# A nanobody against ribosomal protein uL23

Target, large ribosomal subunit protein uL23 from Candidatus Amesbacteria (possibly one domain of it): MILIRPIISEKSVSEAGKKKYTFQVEVSANKTQVKKAVEKAFDVKVVSVQTIVVPGKTYRTGKKWLISQKSDWKKAIVTVAGDKTIDLFEVGKSEK

Starting nanobody: EVQLVESGGGLVQAGGSLRLSCVASGISVSGGFLAWYRQPPGNERDWVATIIGDSIGYADSVKGRFTVSRDNAKNTLYLQMNSLEPEDTATYYCWDYRRRIWGQGTLVTVSS

Co-folded model of the target and the binder:
Amino acid sequence: MILIRPIISEKSVSEAGKKKYTFQVEVSANKTQVKKAVEKAFDVKVVSVQTIVVPGKTYRTGKKWLISQKSDWKKAIVTVAGDKTIDLFEVGKSEK
Amino acid sequence: EVQLVESGGGLVQAGGSLRLSCVASGISVSGGFLAWYRQPPGNERDWVATIIGDSIGYADSVKGRFTVSRDNAKNTLYLQMNSLEPEDTATYYCWDYRRRIWGQGTLVTVSS
Repeated sequence: MILIRPIISEKSVSEAGKKKYTFQVEVSANKTQVKKAVEKAFDVKVVSVQTIVVPGKTYRTGKKWLISQKSDWKKAIVTVAGDKTIDLFEVGKSEK
Repeated sequence: EVQLVESGGGLVQAGGSLRLSCVASGISVSGGFLAWYRQPPGNERDWVATIIGDSIGYADSVKGRFTVSRDNAKNTLYLQMNSLEPEDTATYYCWDYRRRIWGQGTLVTVSS
């Protein structure tokens, strides 16, 4: 399993306008695995993948039970070629 | 027209199991992009699990205990919850990423 979930934020939605789509992926996933998983799931062509490991540790600021015990996780930013898009990132288009 | 209906919630003792169902209408769960979320009492909705094509992802807190599956013939997404803990007490919601639609939710209460 490579793709965990789409990451929906104001930044990721803005990046989707440039055909850059952000996912949480398995920490063990490499760029080739991410590329293939996205191409299969969305029927698109991926031209580049950037991966970023986000540390699970958080800096404590004095509150007792608020924080920490998070695992590292991996974010992947995939760039898609051509006219196809991944529409999961169109936050302002609610179906009504 | 598009609707998600959760069911299968209830009261269960710690260590027990439940299977939740999310029956879809107006969309297909086959090839769908769907998720389970939960809202503990007095808290915000938390992501539990996602299914995207053939990929299934889990939140760390449920990994190894919860399993997502779908039955395309019944147009239903399932959440099998094993080894339940009191911290799993929440209203569980089905979410469709493409239509941006929530179900009504099903309450799970885990007693110690």

The site on the target spans its N-terminal stretch from Met1 to Pro6, Phe23 on a strand, Lys40 to Phe42 on a helix, and a loop around Asp87 to Glu90. Nanobody residues are numbered sequentially along the chain. All structures are computed, and every verdict on binding is a prediction from a modeled interface, not a measurement. Each trial is compared with the reference, the best design so far.

## Contacts with the target's N-terminal stretch

Trial 1 makes the replacement Tyr97Asn in the nanobody's CDR3, where the tyrosine rests against target Pro6. Predicted binding is far weaker. The model cannot place the variant reliably. Aromatic rings pair well with proline, and a small polar amide probably cannot supply that surface.

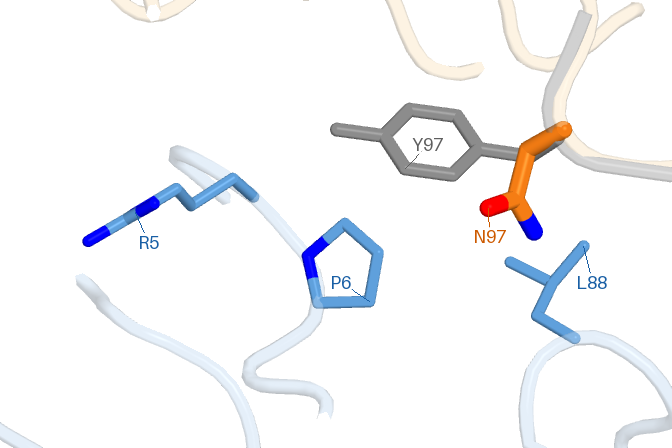
Tyr97Asn overlaid on the reference near target Arg5, Pro6 and Leu88, with the old side chain gray, the new one orange and target residues blue. In every panel, a dashed line is a polar contact in that particular model; only those that persist from model to model count as bonds in the text.

Trial 2 tests Ser55Arg in CDR2, where the serine lies against target Leu3. The variant ranks far worse and has no dependable pose. A long, positively charged side chain may fit poorly beside this largely nonpolar patch.

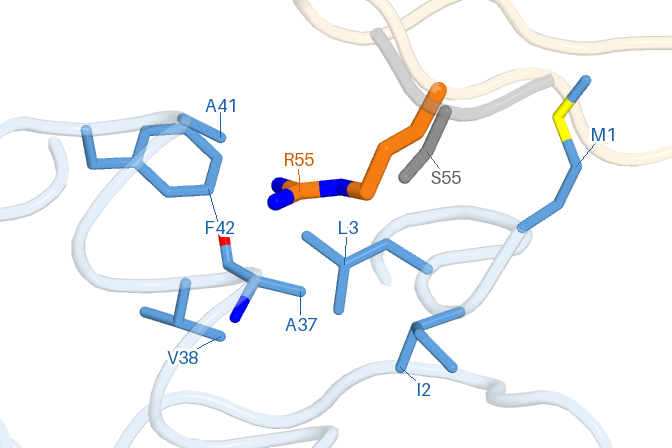
Ser55Arg overlaid on the reference near target Met1, Ile2, Leu3, Ala41 and Phe42.

Trial 3 pairs Tyr58Phe with Arg99Asn. Tyr58 only grazes target Ile4, and Arg99 has no lasting contact. Predicted binding is about the same, and the reference stays. Phe58 still grazes Ile4 and Asn99 finds no partner, suggesting that neither the hydroxyl nor the charge contributes much.

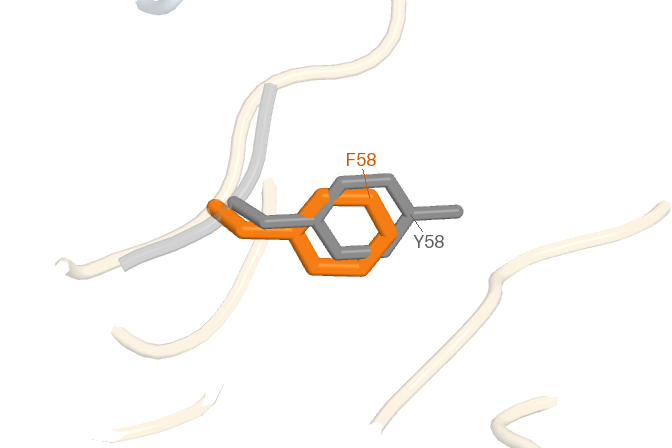
Tyr58Phe, with no target residue close enough to draw.

Trial 4 combines Ser55Gly and Tyr97Arg, changing the residues that meet target Leu3 and Pro6. By the model, this variant is much less likely to bind. Its placement is uncertain. Losing the ring at 97 would fit trial 1, but the glycine may share the responsibility.

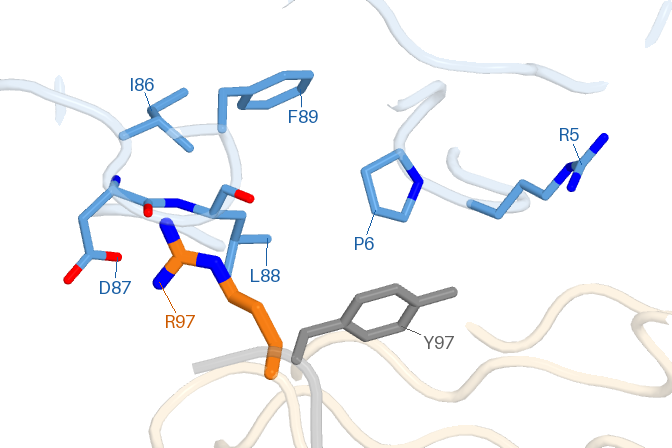
Tyr97Arg overlaid on the reference near target Arg5, Pro6, Asp87 and Leu88.

## CDR3 and the target's Asp87 loop

Trial 5 introduces Tyr58Trp and Arg98Ala. Tyr58 sits at the margin by target Ile4, while Arg98 forms a salt bridge with target Asp87 and leans on Leu88. The pair is predicted to impair binding severely, and no reliable complex emerges. Alanine cannot make the salt bridge, though the bulkier tryptophan may also interfere.

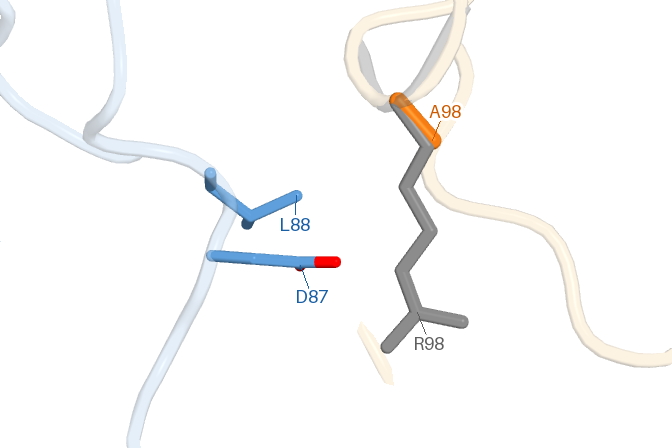
Arg98Ala overlaid on the reference beside target Asp87 and Leu88.

Trial 6 changes that same Asp87 partner alone, with Arg98Trp. The result is far inferior by the score, again without a trustworthy pose. Tryptophan offers ample nonpolar surface for Leu88, but that apparently cannot substitute for a flexible, positive side chain facing the aspartate.

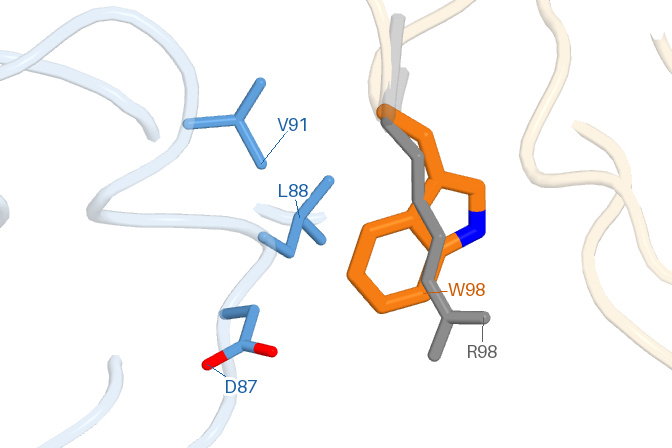
Arg98Trp with target Asp87, Leu88 and Val91.

Trial 7 makes Arg100Lys. The arginine hydrogen-bonds to the backbone of target Leu88 and Glu90 and touches Val91. Predicted binding is stronger, and this variant becomes the reference. Lysine keeps both backbone bonds and now lies against Gly92, while nanobody Asp60 gains a hydrogen bond to the backbone of target Ser71. The compact ammonium group may suit the loop's carbonyls better than the broad guanidinium does.

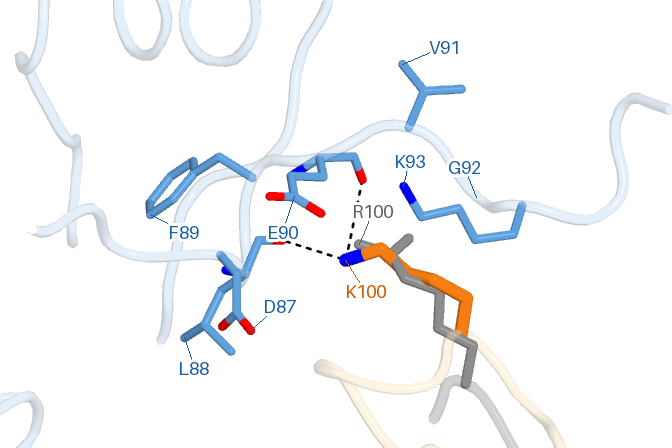
Arg100Lys beside the target loop from Asp87 to Lys93.

## CDR2 at the target's first residues

Trial 8 brings together Ser55Asp and Tyr97Phe. In the current reference, Ser55 touches target Leu3 and hydrogen-bonds to its backbone, and Tyr97 rests on Pro6. The variant ranks worse. Asp55 loses Leu3 and only brushes Met1, while Phe97 contacts both Arg5 and Pro6. The nanobody shifts, gaining some contacts but pulling its Trp47, Thr50 and Ile52 away from target Arg5. That loss may explain the result, though it cannot be assigned to either replacement.

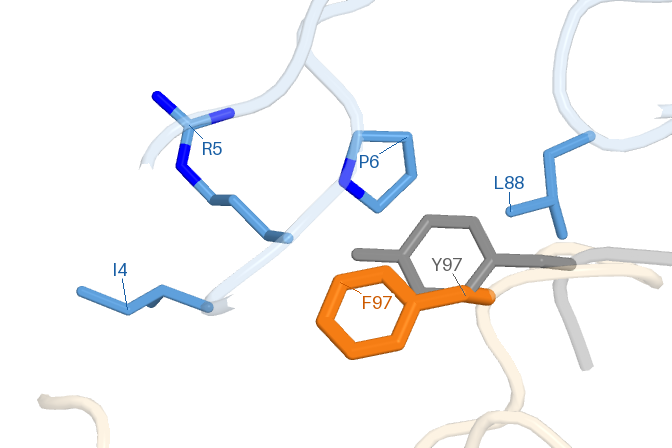
Tyr97Phe with target Ile4, Arg5, Pro6 and Leu88.

Trial 9 tests Ser55Gln with Ile56Thr. Ser55 holds target Leu3, and Ile56 lightly touches Met1 and Leu3. Together they are predicted to improve binding, and both enter the reference. Gln55 lies against Met1 and Leu3 and hydrogen-bonds to the backbone of Ile2 and Leu3, while Thr56 remains peripheral. A longer, neutral amide that both donates and accepts hydrogen bonds plausibly suits this backbone, although neither replacement is tested alone.

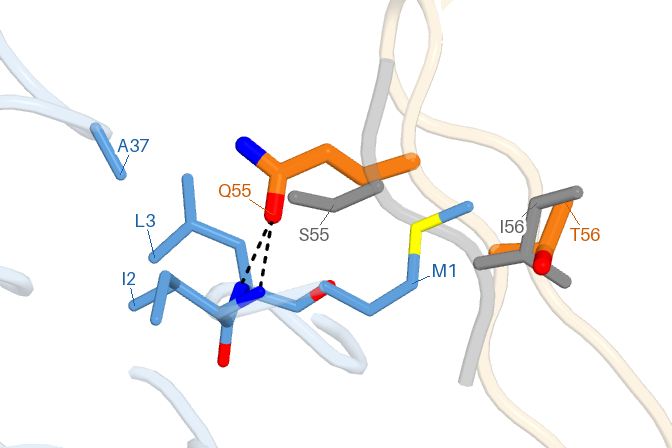
Ser55Gln and Ile56Thr with target Met1, Ile2, Leu3 and Ala37.

## CDR1 and the target's helix

Trial 10 makes Val29Ile, at a CDR1 position with no persistent target contact. Predicted binding is much weaker. Ile29 makes no contact either, so the interface contacts do not explain the drop.

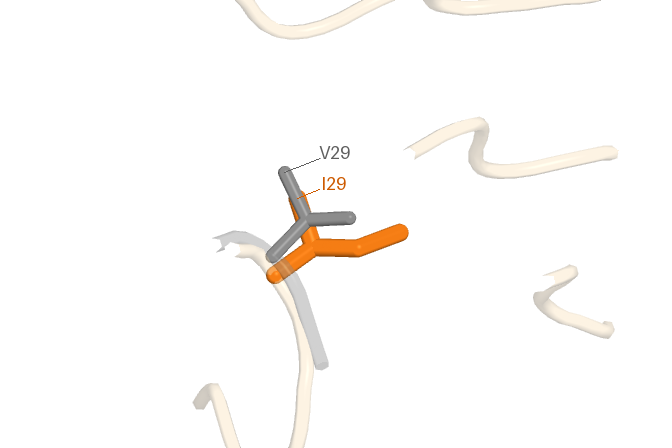
Val29Ile, with no target residue near enough to show.

Trial 11 combines Asp54Glu and Arg98Lys. The nanobody's Asp54 and Arg98 form salt bridges with target Lys40 and Asp87, respectively. The variant is far inferior by the score. Glu54 loses Lys40, while Lys98 keeps the bridge to Asp87 but packs less against it. Both charges are conserved, so side-chain length and shape probably matter too.

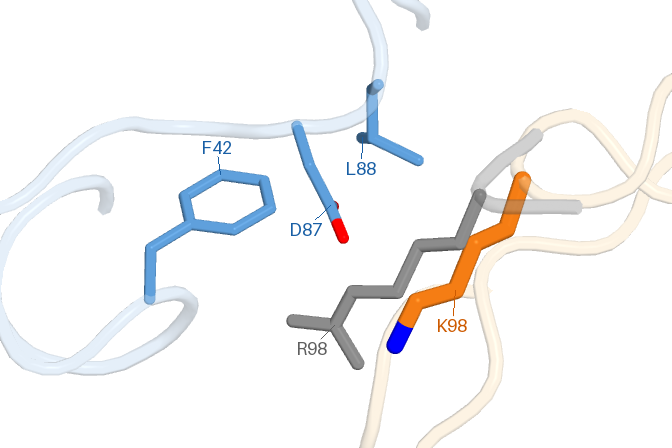
Arg98Lys with target Phe42, Asp87 and Leu88.

Trial 12 pairs Val29Ile, away from the target, with Asp54Glu, at the bridge to target Lys40. The model finds this variant much less likely to bind and cannot settle on a pose. Val29Ile already ranks far worse alone, so the glutamate's own effect remains unresolved.

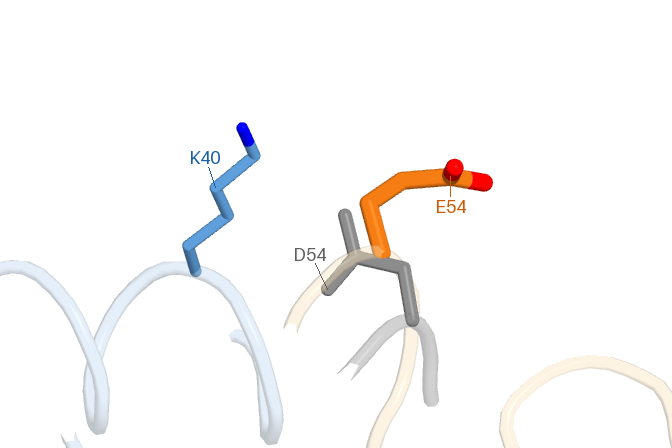
Asp54Glu beside target Lys40.

Trial 13 joins Val29Ile to Phe33Ser. Val29 has no target partner, whereas Phe33 lies against target Phe42 and Leu88. This variant ranks better and becomes the reference, carrying both replacements. Ile29 still makes no contact. Ser33 keeps only Leu88, but nanobody Ile52 gains target Leu3 and Phe23. Comparison with trial 10 shows that the serine makes the difference when Ile29 is present, perhaps because removing the ring lets Ile52 settle deeper.

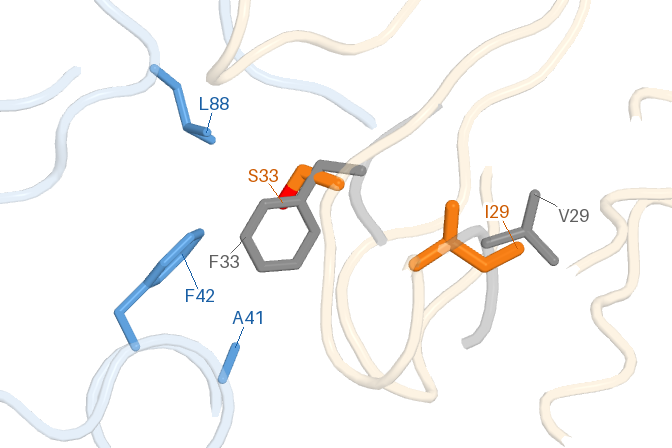
Phe33Ser and Val29Ile with target Ala41, Phe42 and Leu88.

## The hydrophobic patch and its surroundings

Trial 14 introduces Asp54Ile and Thr56Asp. Asp54 pairs with target Lys40, and Thr56 skims Met1 and Leu3. Predicted binding is far weaker. Ile54 hardly reaches Lys40, Asp56 stays marginal, and nanobody Ile52 loses target Phe23. The missing salt bridge is a likely cause, and moving the negative charge to 56 does not restore it.

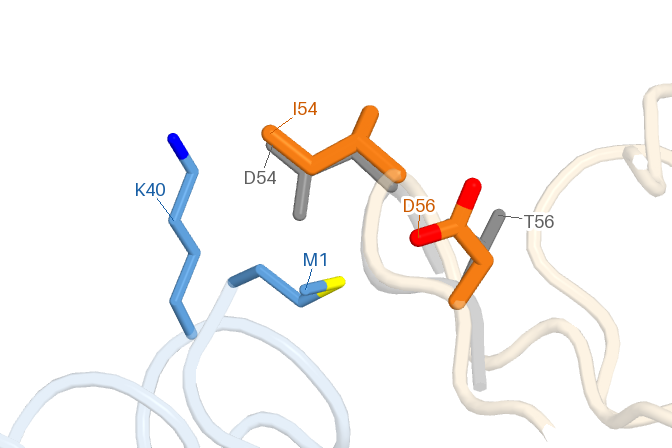
Asp54Ile and Thr56Asp with target Met1 and Lys40.

Trial 15 makes Ile52Asn, where the isoleucine nestles among target Leu3, Arg5, Phe23 and Phe42. The replacement is predicted to impair binding greatly, leaving no credible pose. Asparagine is similar in size, but burying its amide among mostly nonpolar groups probably costs hydration with little in return.

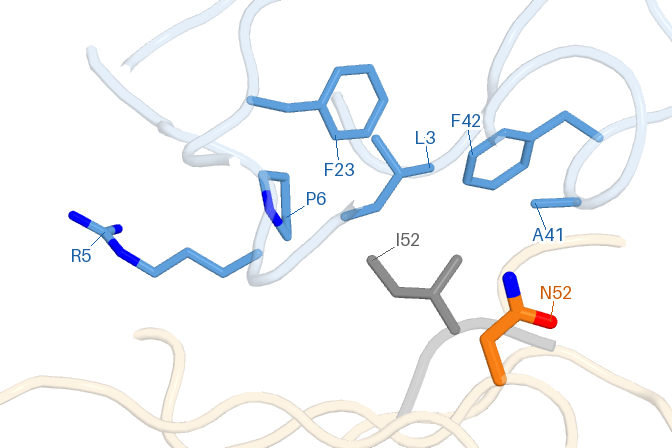
Ile52Asn overlaid on the reference among target Leu3, Arg5, Phe23 and Phe42.

Trial 16 tests Gly31Ser with Gln55Phe. Gly31 has no steady partner, while Gln55 touches target Met1 and Leu3 and bonds to the backbone of Ile2 and Leu3. The variant ranks far worse. Phe55 spreads across Met1, Ile2, Leu3, Ala37 and Ala41, but the backbone bonds disappear and nanobody Ile52 loses target Phe23. Broader packing seems not to repay those losses, although Ser31, still out of contact, could also alter CDR1.

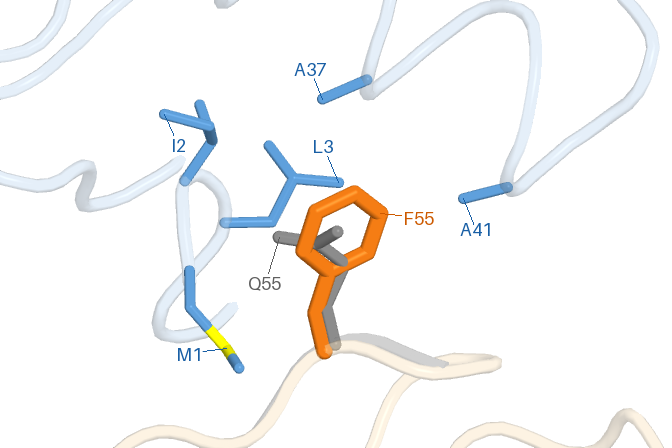
Gln55Phe with target Met1, Ile2, Leu3, Ala37 and Ala41.

Trial 17 makes Ile101Asp, at a CDR3 position with no regular target contact. By the model, the variant is less likely to bind. Asp101 finds no partner either. Nanobody Lys100 gains target Val91, but Arg98 loses its bridge to target Asp87 and Ile52 loses target Phe23. The new negative charge may distract Arg98 or reshape the loop.

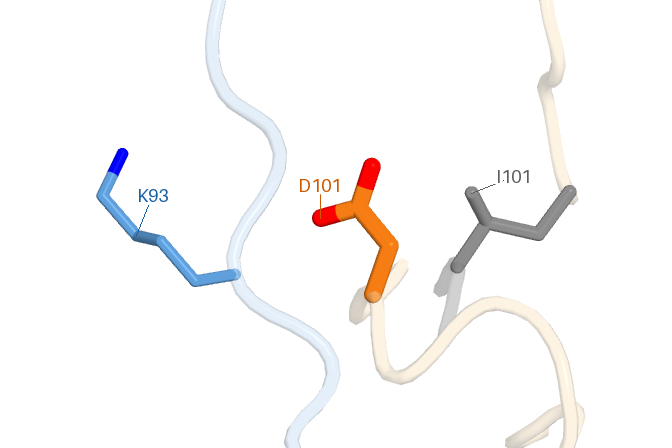
Ile101Asp near target Lys93.

## The whole interface

The best design is the trial 13 variant, which carries Val29Ile, Phe33Ser, Ser55Gln, Ile56Thr and Arg100Lys. It ranks far better than the start, and the model is confident in its interface.

Final nanobody: EVQLVESGGGLVQAGGSLRLSCVASGISISGGSLAWYRQPPGNERDWVATIIGDQTGYADSVKGRFTVSRDNAKNTLYLQMNSLEPEDTATYYCWDYRRKIWGQGTLVTVSS

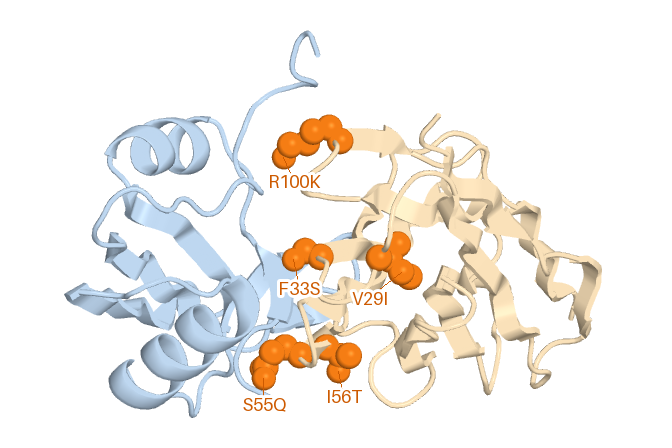
The final complex, with the target pale blue, the nanobody pale orange and side chains that differ from the start as orange spheres.

The predictions favor a hydrophobic center with precisely fitted polar contacts around it. Nanobody Ile52 fills the patch formed by target Leu3, Arg5, Phe23 and Phe42, apparently helped by a small residue at 33. Trp47 and Thr50, never varied, also lie against target Arg5, and Tyr97 covers target Pro6 and Leu88.

Around this center, the model prefers Asp54 facing target Lys40 and Arg98 facing target Asp87. It also favors side chains that hydrogen-bond to the target's backbone: Gln55, alongside Thr56, at Ile2 and Leu3, and Lys100 at Leu88.

The predictions argue against a polar residue at 52, losing the ring at 97, charged or aromatic residues at 55, and an acid at 101. They also urge caution with conservative replacements at the salt bridges or at position 29, even though the latter never makes steady contact with the target.